The target is a NIPSNAP domain-containing protein from Streptomyces. Its binding site spans helices and neighbouring strands, mixing hydrophobic side chains with several basic ones. All structures and binding effects described here are computed predictions, not measurements.

Target sequence: MTAVQILDTVVLTGDQVEGWLRRWRTEYLPGARERGMVAERVWRTWTGPDTAAVRILWSLPDSGAFFAARSAAKRDPRVTAFWAATDEIARGRKRQVLEPVDPDEDGEGGAA

Starting design, an 87-residue minibinder: GKKLKDLSKEELKEAVEVFEKLRKENASYKDALEIAKKDPKVAFYLSVFEDFVFDPKELGGFPNTKEEIFSQHIKLFISYLKQLIAQ

Co-folded model of the target and the binder:
């Protein structure tokens, strides 16, 4: 079964990144872990003079785990509150579902 | 419409066939809606997908468009249907 990967992107002013990461770490991450999401990597990058993006790579073991985590998040008002607070300061955010691609494998990705 | 949890195993298998074909044809959400106008089977299972995947609360969580959500979730949805069949 193929692991599911998710990339969250949050665009902030550069001076807000550290504070946002602190709140993400304390207010969001524990609940995400309880829902079965593994935070694989967190990056920051500059996207303009005063603008930064935080990118968070999550993994889940399969599609069932993904949909279960999504369902649990819908029922958790702390998740809703966290993103509402984020939207007060963020310039934008998005979530992308990713399919891993083996750089050494030709074609159809994982199909045996 | 009918909810995913209420589908029989035969309906789950039919859903897999419908979505596998859409994915292999690289159908957009707009394409799927057009096909559904002409094919009641596609309409039925697309409605199930929409009810399960296009949850209004989820759309309010991240500002992704329905095209993005459809394209990004179709393979995951097929995988999940197969898991449900195997239970």
């Amino acid at each position: 079964m193929t692991a599911v990967q998710i990339l969250d992107t949050v665009v902030l002013t550069g001076d807000q990144v550290e504070g946002w990461l602190r709140r993400w770490r304390t207010e969001y991450l524990p609940g995400a872990r309880e829902r079965g999401m593994v935070a694989e990597r967190v990056w920051r990058t500059w996207t303009g003079p005063d603008t930064a993006a935080v990118r968070i790579l999550w993994s889940l073991p399969d599609s069932g785990a993904f949909f279960a985590a999504r369902s649990a998040a819908k029922r958790d008002p702390r998740v809703t509150a966290f993103w509402a607070a984020t939207d007060e300061i963020a310039r934008g955010r998005k979530r992308q579902v990713l399919e891993p691609v083996d750089p050494d494998e030709d074609g159809e990705g994982g199909a045996a | 419409g009918k909810k995913l949890k209420d589908l029989s195993k035969e309906e789950l298998k039919e859903a897999v066939e419908v979505f596998e074909k859409l994915r292999k044809e690289n159908a957009s959400y707009k394409d799927a809606l057009e096909i559904a106008k002409k094919d009641p089977k596609v309409a039925f299972y697309l409605s199930v997908f929409e009810d399960f995947v296009f949850d209004p609360k989820e759309l309010g969580g991240f500002p992704n468009t329905k095209e993005e959500i459809f394209s990004q979730h179709i393979k995951l949805f097929i995988s999940y249907l197969k898991q449900l069949i195997a239970q």

At the start, the binder's fourth helix lays His73, Leu76 and Tyr80 against the surface around target Phe67, while its Gln72 and Lys75 reach target Val97 and Glu99. Backbone groups at the end of the third helix hydrogen-bond to target Arg70. The loop between these helices sets binder Phe62 against target Trp83 and the strand running from Arg93 to Arg95. Each candidate is compared with the baseline, meaning the best design so far.

## Candidate 1: K57V

The loop substitution K57V is predicted to diminish binding. Binder Lys57 has no consistent partner, whereas valine rests against target Val79 and Thr80 and hydrogen-bonds through its backbone to Arg93. Neighbouring binder Glu58 gains bonds to target Tyr28 and Trp83, but binder Asp55 loses its salt bridge to target Lys74, and backbone bonds from binder Phe52 and Gly61 disappear. The branched side chain may rearrange the loop at a net cost, and Lys57 stays.

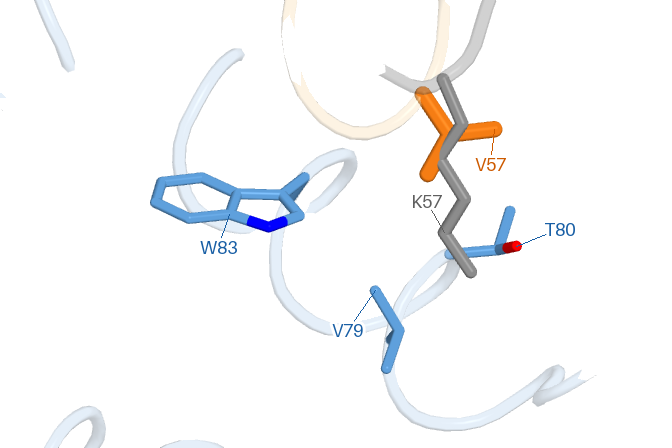
K57V near target Val79, Thr80 and Trp83, with the old binder laid onto the new pose, the old side chain gray, the new one orange and target residues blue. Dashes in these pictures mark polar contacts in a single prediction; the description keeps to bonds found in a majority of the models.

## Candidate 2: F62N

With F62N, also in the loop, predicted affinity is lower. The phenylalanine ring lies against target Asp8, Trp83, Arg93, Lys94 and Arg95, and asparagine holds on to none of them. A small polar amide probably cannot replace a ring that covers both tryptophan and the hydrocarbon stems of basic residues. The baseline is unchanged.

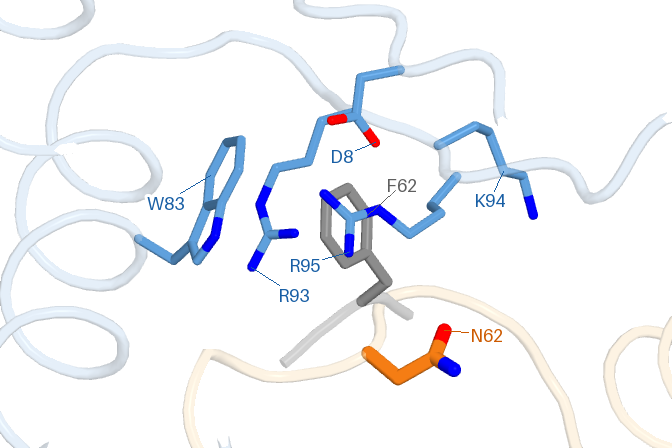
F62N beside target Asp8, Trp83, Arg93, Lys94 and Arg95.

## Candidate 3: Q72E

Q72E, in the fourth helix, leaves predicted affinity about the same. Glutamate still touches target Val97 but loses glutamine's hydrogen bond to that residue's backbone, consistent with losing the amide donor. That bond appears dispensable when a polar side chain of similar shape remains. Without a gain, the substitution is not kept.

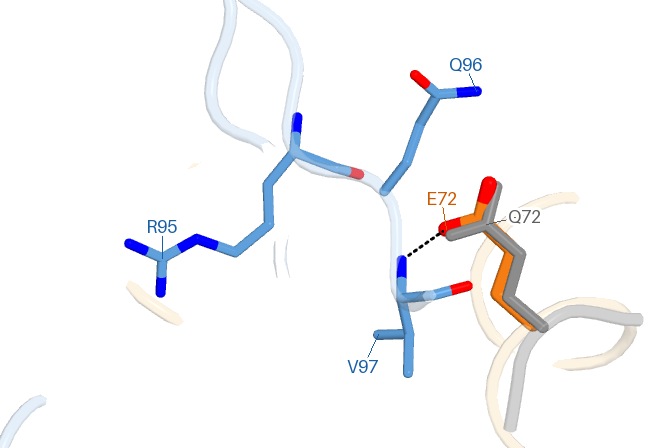
Q72E alongside target Arg95, Gln96 and Val97.

## Candidate 4: F77M

The predicted effect of F77M, further along the same helix, is neutral. Both side chains only graze target Phe67, although binder Tyr80 loses its packing against target Ser63. Methionine is also large and hydrophobic, which may be all this position needs. The baseline retains phenylalanine.

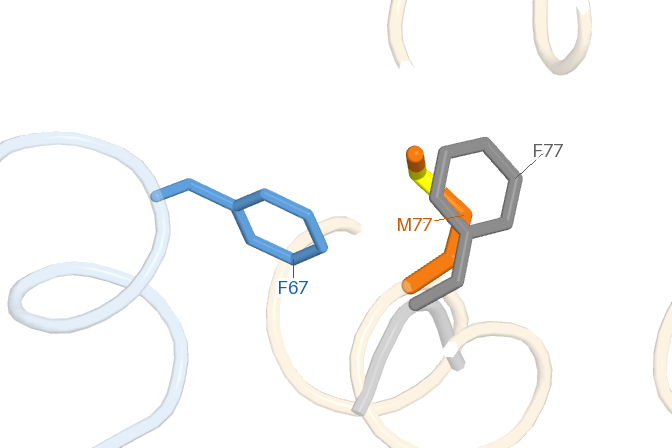
F77M next to target Phe67.

## Candidate 5: F77N

F77N is predicted to destabilize the complex and is dropped. Asparagine brushes target Phe67 just as lightly as phenylalanine does, so the contacts do not explain the result. Since methionine is tolerated, one inference is that hydrophobic bulk here supports the binder's own packing.

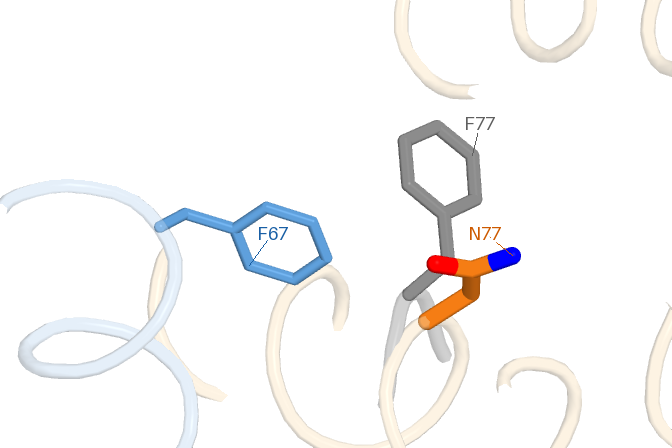
F77N next to target Phe67.

## Candidate 6: K57Q

Back in the loop, K57Q makes little difference to predicted binding. Glutamine settles against target Lys74, where lysine has no lasting contact, and the surrounding interactions survive. A flexible polar residue seems easier to accommodate than valine, but the starting design remains the baseline.

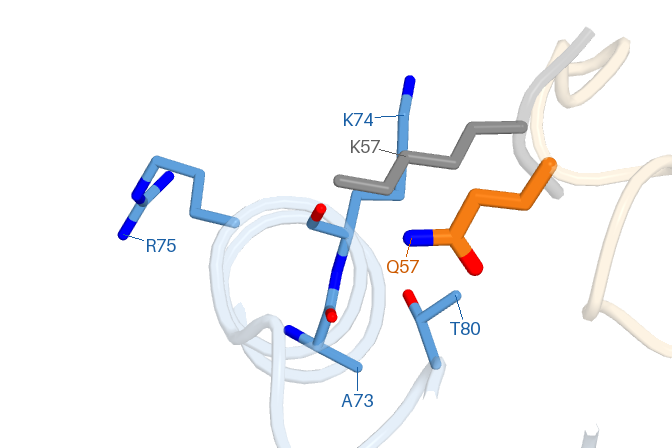
K57Q with target Ala73, Lys74, Arg75 and Thr80.

## Candidate 7: E58S

E58S, one step along the loop, is predicted to boost binding. Serine, like glutamate, only skims target Arg70 and Lys74, and the differences lie elsewhere. Binder Gly60 gains a backbone hydrogen bond to target Arg93, and binder His73 bonds to target Arg70. Packing is lost between binder Phe62 and target Asp8, and between binder Tyr80 and target Ser63.

Removing an acid near basic residues might look costly, but the smaller side chain may let the loop sit better. E58S enters the baseline.

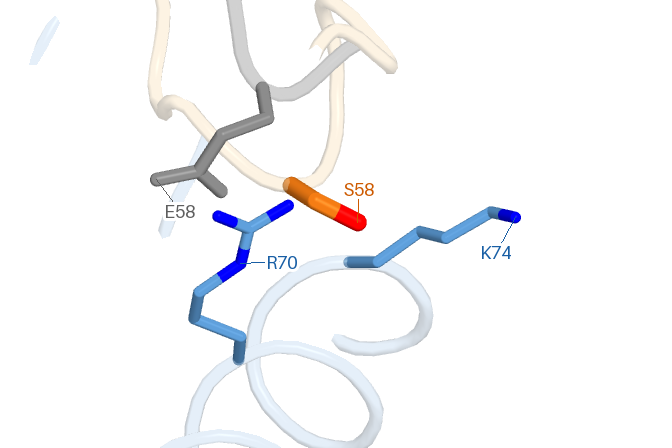
E58S near target Arg70 and Lys74.

## Candidate 8: Q72L

Predicted affinity is far lower with Q72L, which is discarded. In this baseline, binder Gln72 touches target Gln96 and Val97 and bonds to the Val97 backbone. Leucine keeps only the Val97 packing, and new contacts from binder Lys75 to target Glu99 and binder Gln83 to target Asp62 do not compensate.

Glutamate loses the same bond without penalty in the starting design, so that loss alone is an unlikely explanation. More plausibly, a branched, nonpolar side chain fits poorly against the strand's polar groups.

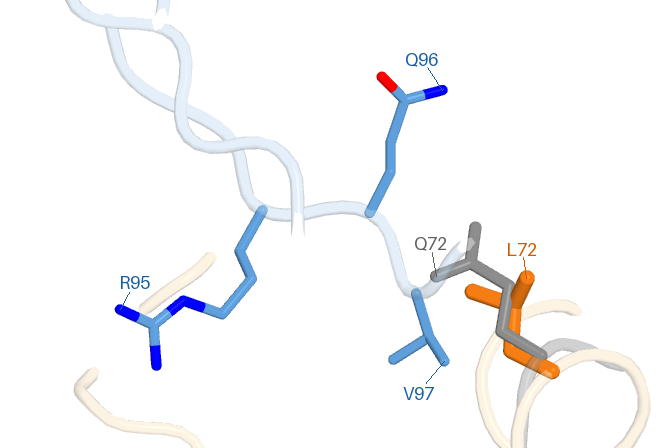
Q72L alongside target Arg95, Gln96 and Val97.

## Candidate 9: F62Y

F62Y has a negative predicted effect. The added hydroxyl hydrogen-bonds to target Asp8, and the ring stays against Arg93, Lys94 and Arg95 but leaves Trp83. Binder Phe52 also loses its backbone bond to target Arg70, while binder Tyr80 regains packing with target Ser63. The new bond may not repay the cost of taking the hydroxyl out of water. Phe62 is retained.

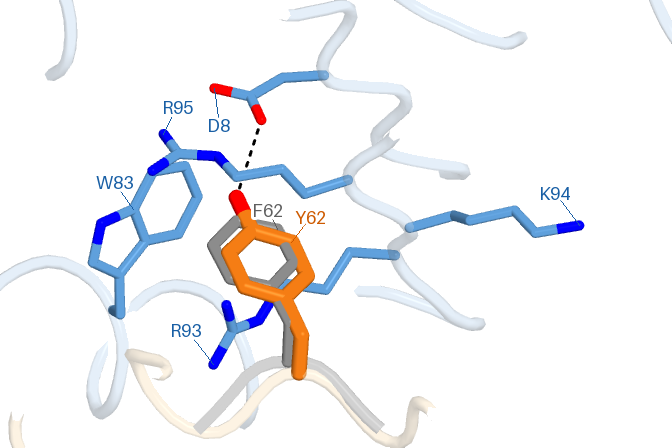
F62Y among target Asp8, Trp83, Arg93, Lys94 and Arg95.

## Candidate 10: N64M

The loop substitution N64M is predicted to stabilize the complex. Asparagine hydrogen-bonds to the backbone of target Arg95, whereas methionine makes only glancing contact with that residue. Binder His73 also loses its packing against target Phe67. These losses do not explain the improvement, a reminder that visible contacts are only part of the energetic balance. N64M joins E58S in the baseline.

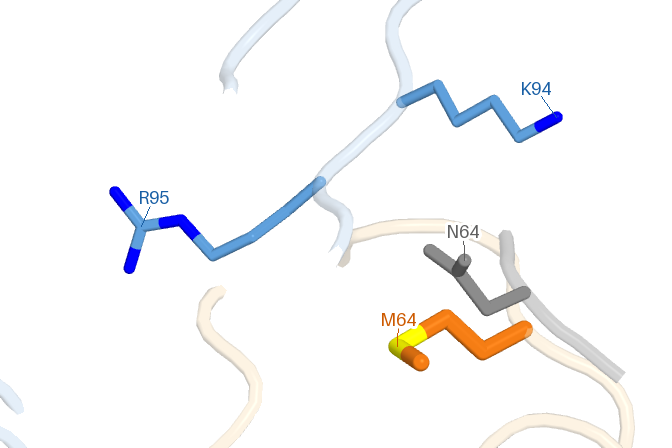
N64M beside target Lys94 and Arg95.

## Candidate 11: F62Y

Repeated with Met64 present, F62Y is again predicted to diminish binding. This time tyrosine keeps all of phenylalanine's partners, including target Trp83, and adds packing and a hydrogen bond to target Asp8. Lost Trp83 contact therefore cannot account for both tyrosine results. A penalty for burying or fitting the hydroxyl could, and the baseline keeps phenylalanine.

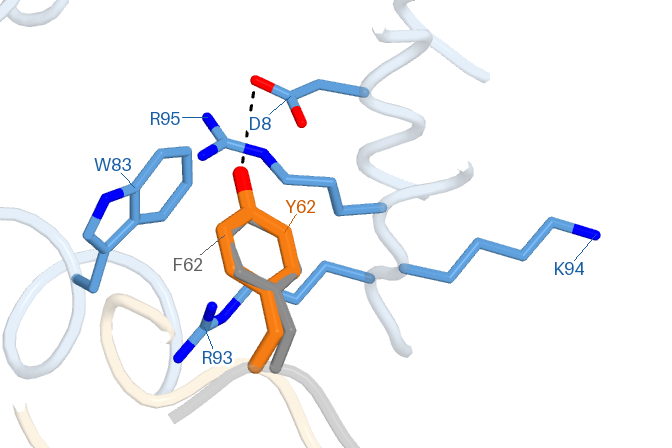
F62Y with target Asp8, Trp83 and Arg93 through Arg95.

## Candidate 12: G60E

Predicted affinity is higher with G60E. In the binder's loop, Gly60 offers only a backbone hydrogen bond to target Arg93. Glutamate preserves it and reaches further into the target, forming a salt bridge with Arg95, hydrogen-bonding to Tyr28 and Trp83, and nestling against Tyr28, Ala73 and Val79. Binder His73 also returns to target Phe67.

The likely advantage is complementary chemistry: the carboxylate meets donors and a positive charge, while its carbon stem meets nonpolar surface. G60E is carried forward.

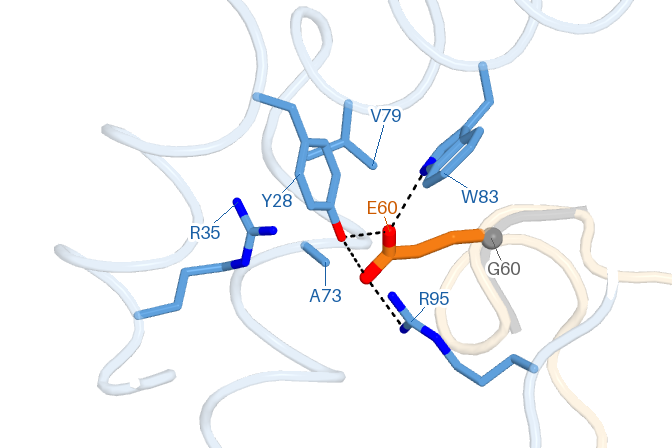
G60E among target Tyr28, Arg35, Ala73, Val79, Trp83 and Arg95.

## Candidate 13: R23K

R23K, in the binder's first helix, leaves predicted binding essentially unchanged. Neither arginine nor lysine engages the target consistently, and conserving the positive charge probably disturbs little else. The substitution is not adopted.

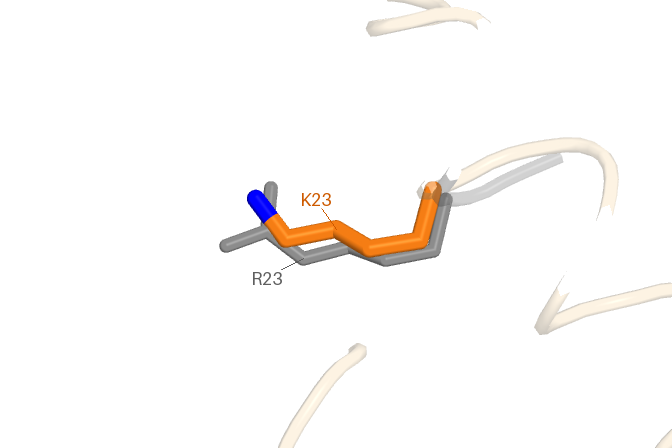
R23K, with no target residue close enough to be drawn.

## Candidate 14: K57D

For K57D, the predicted effect is neutral. In the current baseline, binder Lys57 lies against target Lys74, and aspartate does the same without forming a salt bridge. Together with the glutamine result, this suggests that charge matters little at this loop position. Lys57 remains.

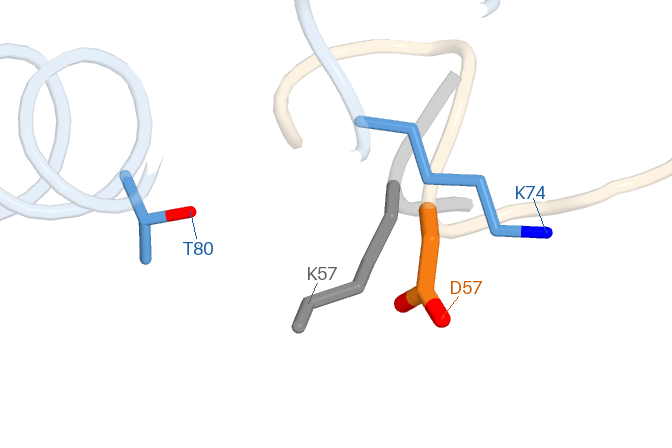
K57D near target Lys74 and Thr80.

## Candidate 15: F54L

F54L, in the third helix, is predicted neither to stabilize nor to destabilize the complex appreciably. Neither side chain has a persistent target partner, although adjacent binder Val53 gains contact with target Phe67. Leucine presumably fills the same hydrophobic role within the binder. The baseline stands.

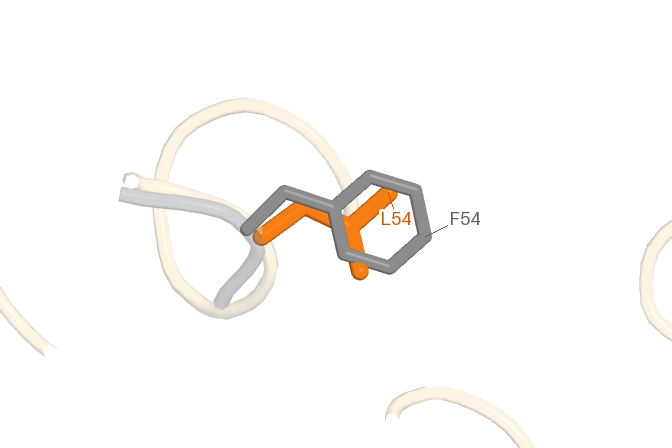
F54L, with no target residue near enough to appear.

## Candidate 16: H73T

Predicted affinity holds roughly steady with H73T, in the fourth helix. Histidine lies against target Phe66 and Phe67 and hydrogen-bonds to Arg70, while the shorter threonine keeps only Phe66. Histidine's extra contacts apparently contribute little net benefit, but threonine offers no gain and is not kept.

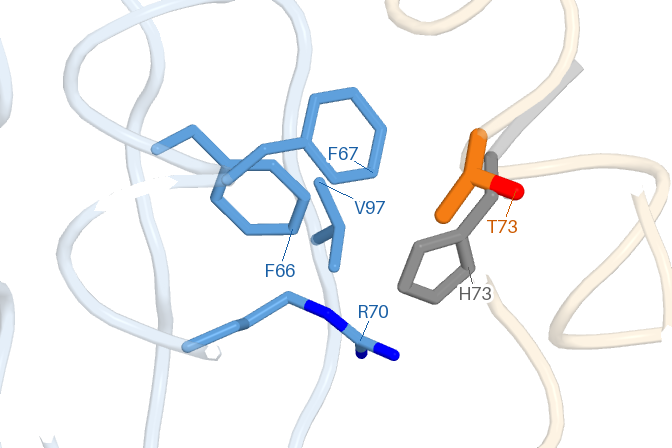
H73T with target Phe66, Phe67, Arg70 and Val97.

## What the target wants

The best design overall is E58S + G60E + N64M, with predicted affinity far higher than that of the starting design. All of its substitutions lie in the loop between the third and fourth helices.

Final sequence: GKKLKDLSKEELKEAVEVFEKLRKENASYKDALEIAKKDPKVAFYLSVFEDFVFDPKSLEGFPMTKEEIFSQHIKLFISYLKQLIAQ

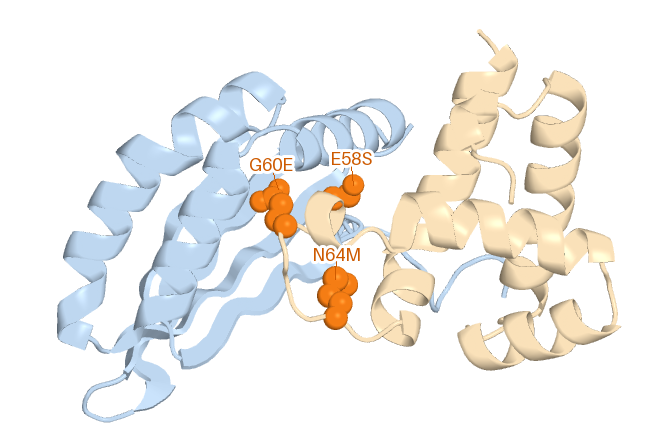
The whole final complex, with the target pale blue, the binder pale orange and the side chains changed by E58S + G60E + N64M as orange spheres.

The predictions favor a binder that covers target Phe67 with hydrophobic side chains, here Phe52, Leu76, Phe77 and Tyr80. Polar contacts surround this patch: binder Ser79 and Gln83 bond to target Ser63, and binder Asp55 and Lys75 pair with target Lys74 and Glu99, respectively. Of these binder positions only 77 is varied, so the others' importance is inferred from the modelled structure.

In the binder's loop, the predictions favor glutamate at 60, facing target Tyr28, Trp83 and Arg95, and phenylalanine at 62, against target Trp83 and the adjoining strand. They also prefer serine to glutamate at 58 and methionine to asparagine at 64, for less evident reasons. In the fourth helix, they favor a long polar side chain at 72 and hydrophobic bulk at 77. Binder positions 23, 54 and 73 tolerate the substitutions tried, and 57 accepts polar residues regardless of charge. The choices to avoid, as predicted, are valine at 57, asparagine or tyrosine at 62, asparagine at 77 and, above all, leucine at 72.